The target is mitochondrial monothiol glutaredoxin-5 from Saccharomyces cerevisiae: LSTEIRKAIEDAIESAPVVLFMKGTPEFPKCGFSRATIGLLGNQGVDPAKFAAYNVLEDPELREGIKEFSEWPTIPQLYVNKEFIGGCDVITSMARSGELADLLEEAQALVPEEEEETKDR

The starting design is a 76-residue minibinder: QPLTDWERREALEDLDDRIGELRERGASIEEMKAAFKEAVALILEGGLIQPLVYDPIFADDPEAREIMERARRAVQ

This is the structural model for those sequences.
């Protein structure tokens, strides 16, 4: 893993509290695992201001580098507060168990329980 | 000779790419089901699988839905 690619990955992971490397974009996911993962994050209420997505299909060196960096061979890959959380299967399991909601809440990355109670001034 | 967890995940990554490419080209549902069945056999042998979320591709095909349901049950 080159020094340049490692630095790029580290910069990406630090760009937001929640970072997803995916195939395609949140608006146009190309592949099923990426689509499922972005859907799960959306259903959990991830705050767009706390979230960054990186399309590995635009950067083959990044795609190969992130697999080496995480020691995980599949895309997507979710990072929360700079820590690798897992791929689609792990994130799906965490959504079903409630652990994903807990993780995102702990990272302060959920859209506030909006407007029903706490519309702040 | 069972596959390692790494090898099973690489097979899943290849499947995800193949289905995405097939869909982008407008491939038939039969082609996508064939690729899916091949990968399911590989994945079930090891018992490790990512959840299959290709429902939109196969939403109107009862056979494809049954295959996906069986695969989901097999990994849970």
């Amino acid at each position: 893993l080159s020094t340049e690619i490692r630095k790029a990955i580290e910069d990406a992971i630090e760009s937001a509290p929640v970072v997803l490397f995916m195939k395609g974009t949140p608006e146009f996911p190309k592949c099923g695992f990426s689509r499922a993962t972005i859907g799960l994050l959306g259903n959990q209420g991830v705050d767009p201001a706390k979230f960054a997505a990186y399309n590995v299909l635009e950067d083959p060196e990044l795609r190969e580098g992130i697999k080496e960096f995480s020691e995980w061979p599949t895309i997507p890959q979710l990072y929360v507060n700079k820590e690798f959380i897992g791929g689609c299967d792990v994130i799906t399991s965490m959504a079903r168990s409630g652990e994903l909601a807990d993780l995102l809440e702990e990272a302060q990355a959920l859209v506030p329980e909006e407007e029903e109670e706490t519309k702040d001034r | 000779q069972p596959l390692t967890d790494w090898e099973r995940r690489e097979a899943l990554e290849d499947l995800d790419d193949r289905i995405g490419e097939l869909r982008e080209r407008g491939a038939s549902i039969e082609e996508m089901k064939a690729a899916f069945k091949e990968a399911v056999a590989l994945i079930l042998e090891g018992g490790l699988i990512q959840p299959l979320v290709y429902d939109p591709i196969f939403a109107d095909d009862p056979e494809a839905r049954e295959i996906m349901e069986r695969a989901r049950r097999a990994v849970q």

Every structure and binding outcome here is computed rather than measured.

The binder lays its first helix across the site. Its acidic E13, D16 and D17 pair with target K23, and E13 and D17 also pair with target R63. On one side, binder W6 and R9 rest against target W72 and P73. On the other, binder L12 meets target F33, and binder E24 pairs with target K30. A binder loop sets Q50 against target D89. Each mutant is built from and compared with the incumbent, the best design so far.

Suppose L12->I + G20->V is introduced into the binder. What happens to its binding?

Prediction: It likely improves, and this mutant becomes the incumbent. G20, in the first helix, only grazes target K30 and C31, whereas valine has a side chain to rest against both. I12 keeps leucine's contact with target F33. Binder I43 and P51 gain contacts with target F33 and C88, respectively, although binder D16 loses its hydrogen bonds to the target backbone. Filling the space at position 20 plausibly helps, but neither swap is tested alone.

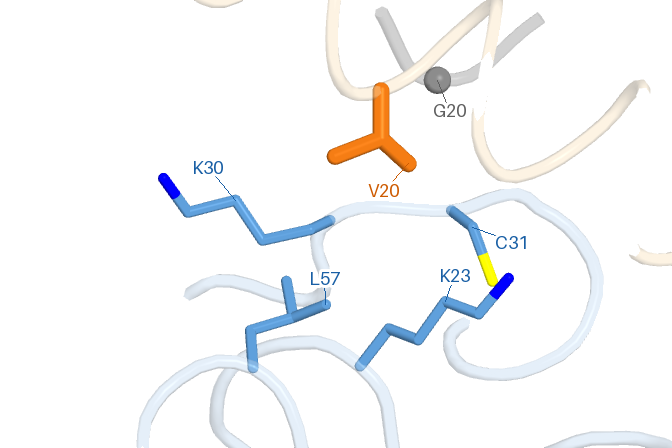
G20->V near target K23, K30, C31 and L57, with the old side chain gray, the new one orange and target residues blue. Throughout, dashed lines are the polar contacts of just the one model drawn; a bond that most other predictions lack is treated as absent in the text.

D16->F + Q50->R: keep or toss, binding-wise?

Prediction: Toss; expected binding is far worse. In the incumbent, D16 forms a salt bridge with target K23, and Q50 lies against target F33 and D89. The mutant cannot be placed reliably on the target, so its contacts are unknown. A bulky, neutral phenylalanine cannot supply that salt bridge, which may explain the loss, though arginine could contribute.

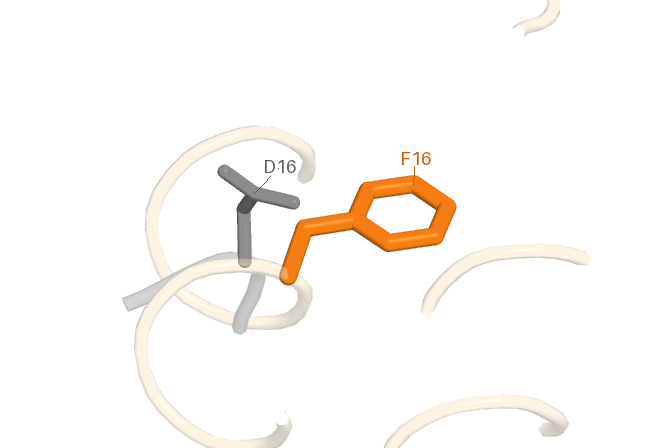
D16->F, with the old binder overlaid on the new pose and no target residue near enough to draw.

Does D16->Q + D17->Q + I49->L undermine what the incumbent already does well?

Prediction: Yes, severely, and no dependable bound arrangement emerges. Binder D16 and D17 normally pair with target K23, and D17 with target R63 too, while I49 in the loop makes only glancing contact. Glutamine is polar but uncharged, so the result suggests that this positive patch needs more than hydrogen-bonding ability.

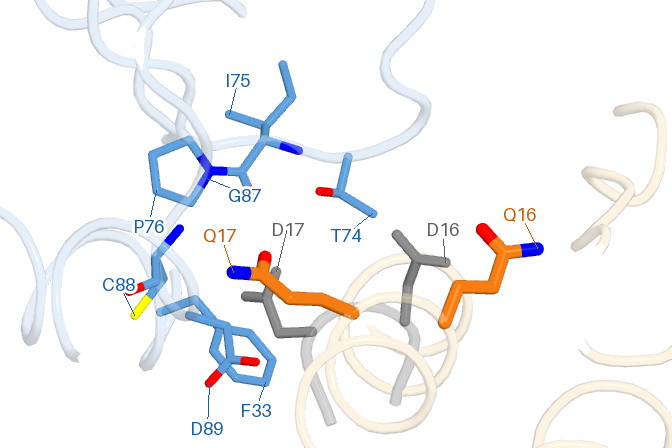
D16->Q and D17->Q, with the old binder overlaid on the new pose, near target F33, T74, I75, C88 and D89.

Should I expect I12->L + V20->S + I49->V to boost binding?

Prediction: No, expect a decline. L12 still meets target F33. S20 keeps contact with target C31 but trades valine's packing against target K30 for a hydrogen bond to its backbone. V49 settles against target D89 and T92, yet binder I43 and P51 lose their contacts with target F33 and C88. The new interactions apparently fail to repay the lost nonpolar packing.

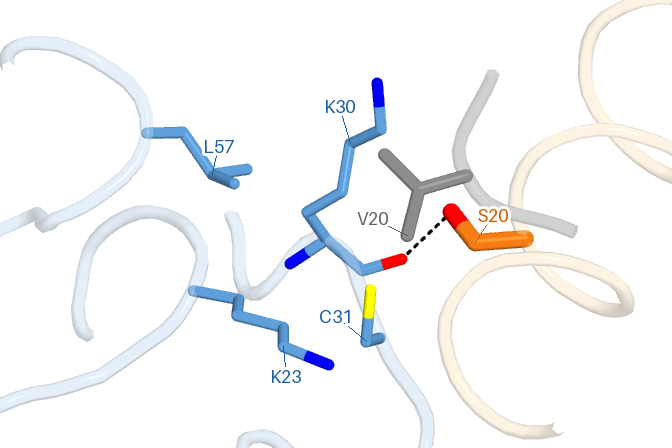
V20->S beside target K23, K30, C31 and L57.

How does the Q50->E mutant bind compared with the incumbent?

Prediction: About equally well in the model, so the incumbent stays. Glutamate keeps this loop position's contacts with target F33 and D89, adds C88 and hydrogen-bonds to the D89 backbone. It also brings a negative charge close to that aspartate, and neighbouring binder P51 loses contact with target C88 and T92. Gains and costs may cancel.

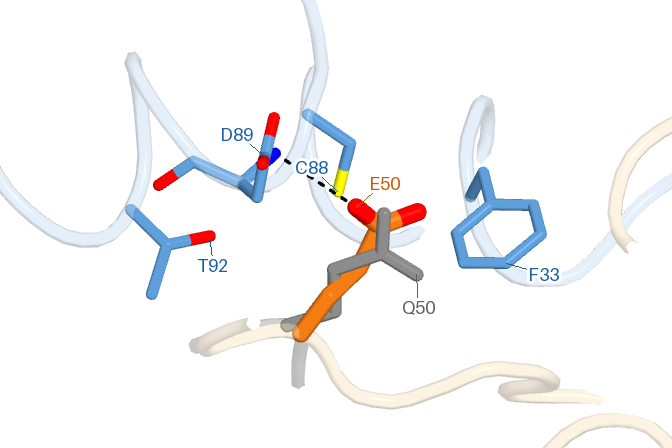
Q50->E among target F33, C88, D89 and T92.

Could you tell me whether I49->L + Y54->L binds more tightly or more loosely than the incumbent?

Prediction: Neither; it should bind about as well, and the swaps are not kept. L49 rests against target T92, S93 and R96, a helix that isoleucine only brushes. L54 gives up tyrosine's faint touch on target G32. Binder L52 and V53 also gain contacts, so a loop can touch more of the target without a predicted benefit.

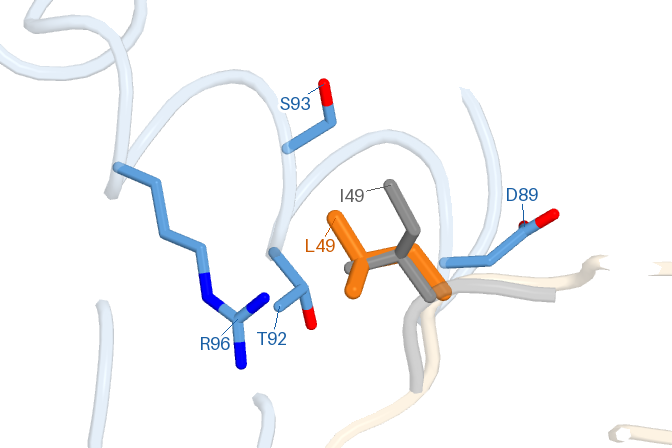
I49->L beside target D89, T92, S93 and R96.

Suppose the binder receives E10->M + D55->Y. What happens to its binding?

Prediction: It probably weakens. M10 lies against target P73 as glutamate does. In the loop, D55 only skims target R35, while tyrosine reaches target C31 and G32 and hydrogen-bonds to the G32 backbone. However, binder I43 and P51 again lose contact with target F33 and C88. That loss, or removing two acids near positive target residues, could outweigh the gains.

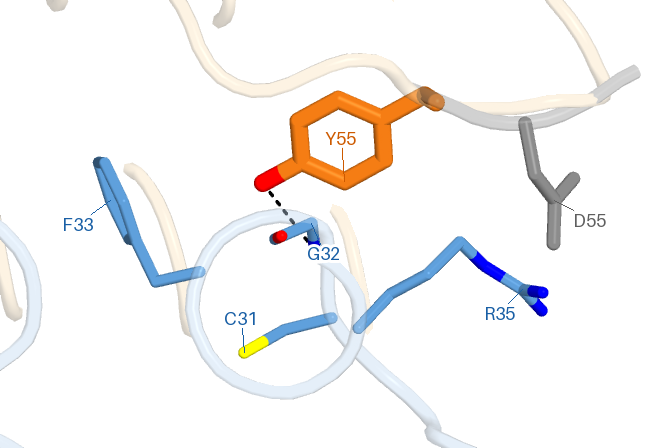
D55->Y near target C31, G32, F33 and R35.

W6->M + D16->W + Q50->R: keep or toss?

Prediction: Toss; computed binding falls sharply, with no trustworthy placement of the binder. The swaps remove the broad ring that covers target E71, W72 and P73, an acid that pairs with target K23, and the glutamine beside target F33 and D89. Any of these could matter. As before, an aromatic residue at 16 arrives with R50, so their effects cannot be separated.

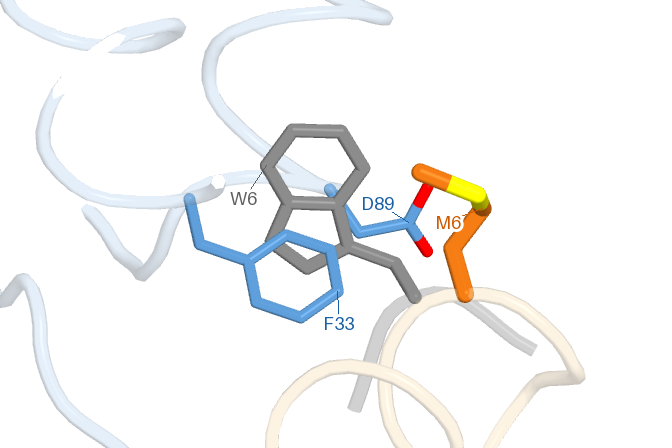
W6->M, with the old binder overlaid on the new pose, near target F33 and D89.

Does E13->Y + Q50->R + V53->Q undermine the incumbent's hold on the target?

Prediction: Yes, by a wide margin, and the new contacts are too uncertain to read. Binder E13 bridges target K23 and R63, lies against T74 and hydrogen-bonds to the I75 backbone. Tyrosine has neither the charge nor the shape to copy this. V53 has little contact to lose, but Q50->R remains another suspect.

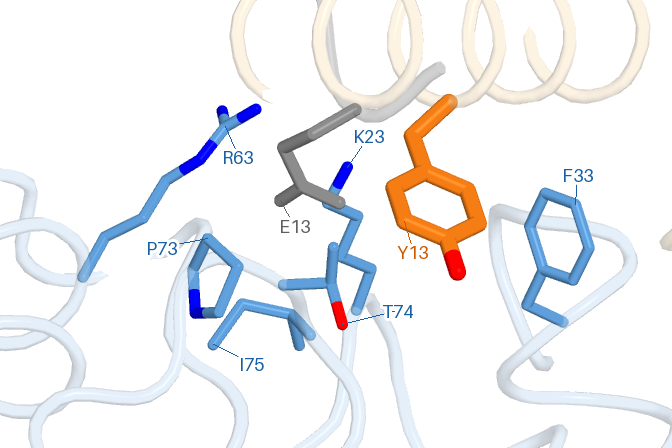
E13->Y among target K23, R63, T74 and I75.

Should I expect E13->L + P51->L to boost binding?

Prediction: No, expect a steep decline, with no reliable picture of the complex. Leucine cannot make the salt bridges or the hydrogen bond of E13. Replacing P51 also removes a rigid loop residue nestled against target A36, C88 and T92. This drop occurs without Q50->R, which strengthens the case for E13 without isolating it.

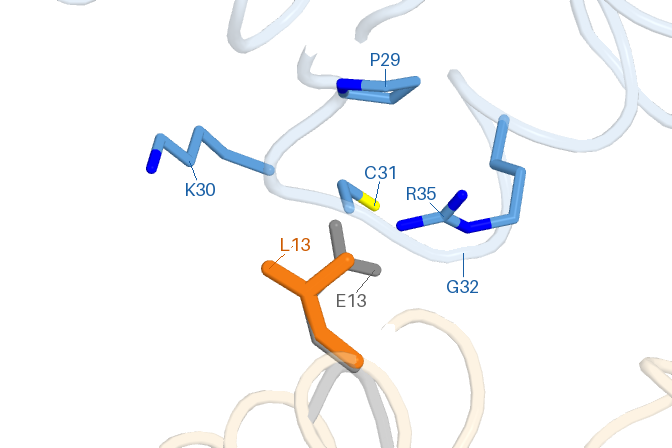
E13->L, with the old binder overlaid on the new pose, near target K30, C31, G32 and R35.

How does the Q50->V mutant bind relative to the incumbent?

Prediction: Slightly more tightly in the model, and it becomes the incumbent. Valine keeps the contacts with target F33 and D89 and adds C88, while binder V53 picks up target A36. A compact nonpolar side chain seems to suit the space beside the F33 ring. Glutamate also reaches C88 but brings no net gain, perhaps because its charge opposes target D89.

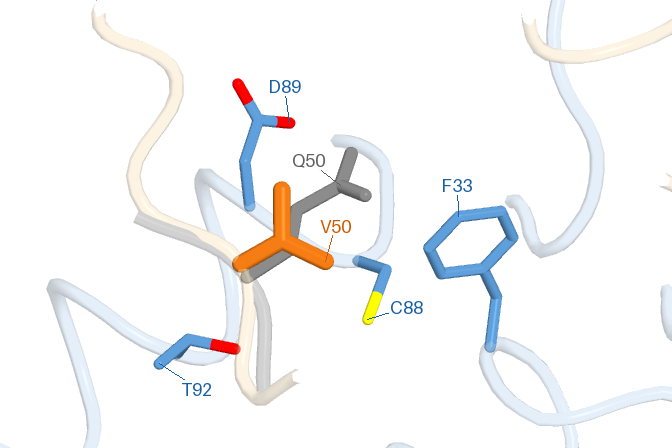
Q50->V among target F33, C88, D89 and T92.

Would you tell me whether E13->N + R23->M binds more tightly or more loosely than the incumbent?

Prediction: Far more loosely, and the model finds no convincing way to seat it. Methionine removes the positive charge of binder R23 near target R35, which ought to ease repulsion. Asparagine, though, is shorter than glutamate and neutral, so it cannot form salt bridges with target K23 and R63. Losing E13 is the likelier cause.

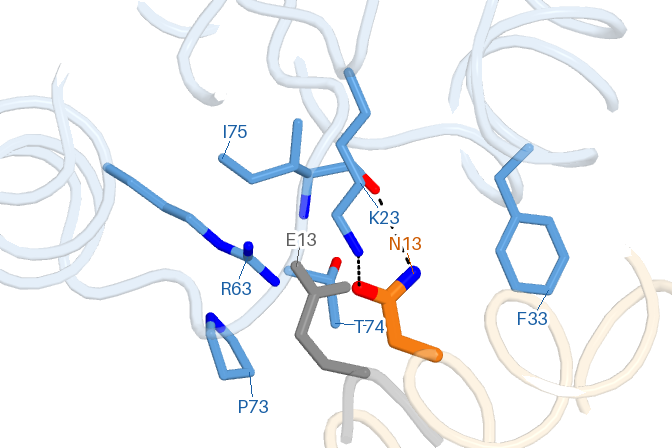
E13->N among target K23, R63, T74 and I75.

Suppose R23->A + S28->P + I49->N is introduced. What happens to binding?

Prediction: It likely improves a little, and all three swaps pass into the incumbent. A23 makes no lasting target contact but removes the like charge near target R35. N49 replaces isoleucine's glancing contacts with a hydrogen bond to target S93. Loop position 28 has no stable contact before or after, so any effect of proline is presumably indirect. The credit cannot be assigned to one swap.

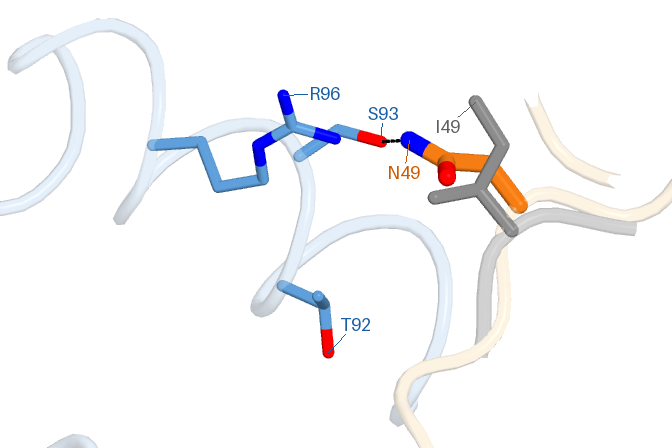
I49->N beside target T92, S93 and R96.

V53->P + V75->L: keep or toss, binding-wise?

Prediction: Either; expected binding is about the same, so the incumbent stays. V53 only brushes target G32, whereas proline rests on target F33, and neighbouring binder Y54 gains a backbone hydrogen bond with G32. L75 just reaches target R96, where valine has no lasting contact. The contacts do not explain why these additions bring no gain.

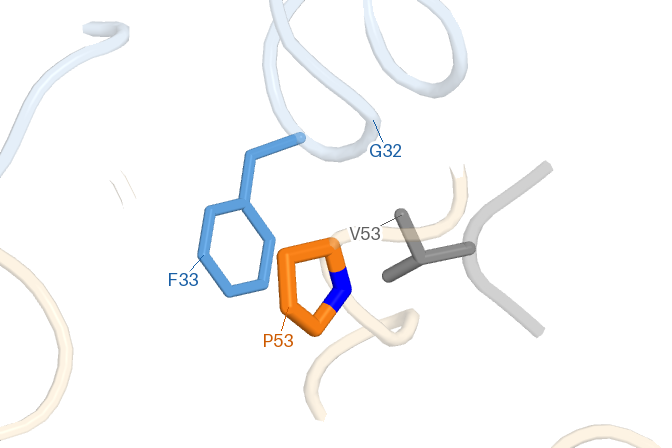
V53->P, with the old binder overlaid on the new pose, near target G32 and F33.

The best design overall carries L12->I + G20->V + R23->A + S28->P + I49->N + Q50->V. It is predicted to bind far better than the starting design, although its modelled interface is only moderately certain.

Its sequence is: QPLTDWERREAIEDLDDRIVELAERGAPIEEMKAAFKEAVALILEGGLNVPLVYDPIFADDPEAREIMERARRAVQ

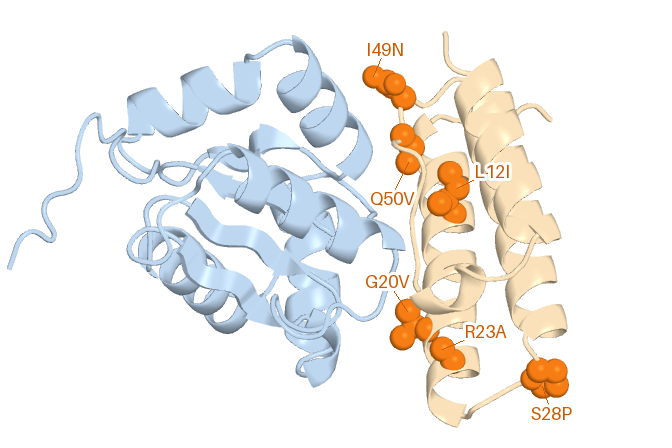
The whole final complex, with the target pale blue, the binder pale orange and side chains that differ from the start as orange spheres.

Above all, the predictions favor an acidic helix face, with binder E13, D16 and D17 meeting the patch formed by target K23 and R63. Every mutant that replaces E13 or D16 fares far worse, though each carries other swaps too. Around this core, the best design keeps salt bridges from binder R9, E10 and E24 to target D89, K67 and K30, respectively, and the aromatic W6 against target W72 and P73.

They also favor modest nonpolar side chains nearby: binder I12, I43 and V50 around target F33, V20 against target K30 and C31, and P51 against target C88 and T92. At the rim, a hydrogen-bonding residue at binder 49 and a small neutral one at 23 belong to a slightly favorable combination. The predictions argue against neutral or bulky replacements in the acidic core and against combinations that trade away the packing at position 20. Extra contacts from binder positions 52 to 55 do not by themselves promise better predicted binding.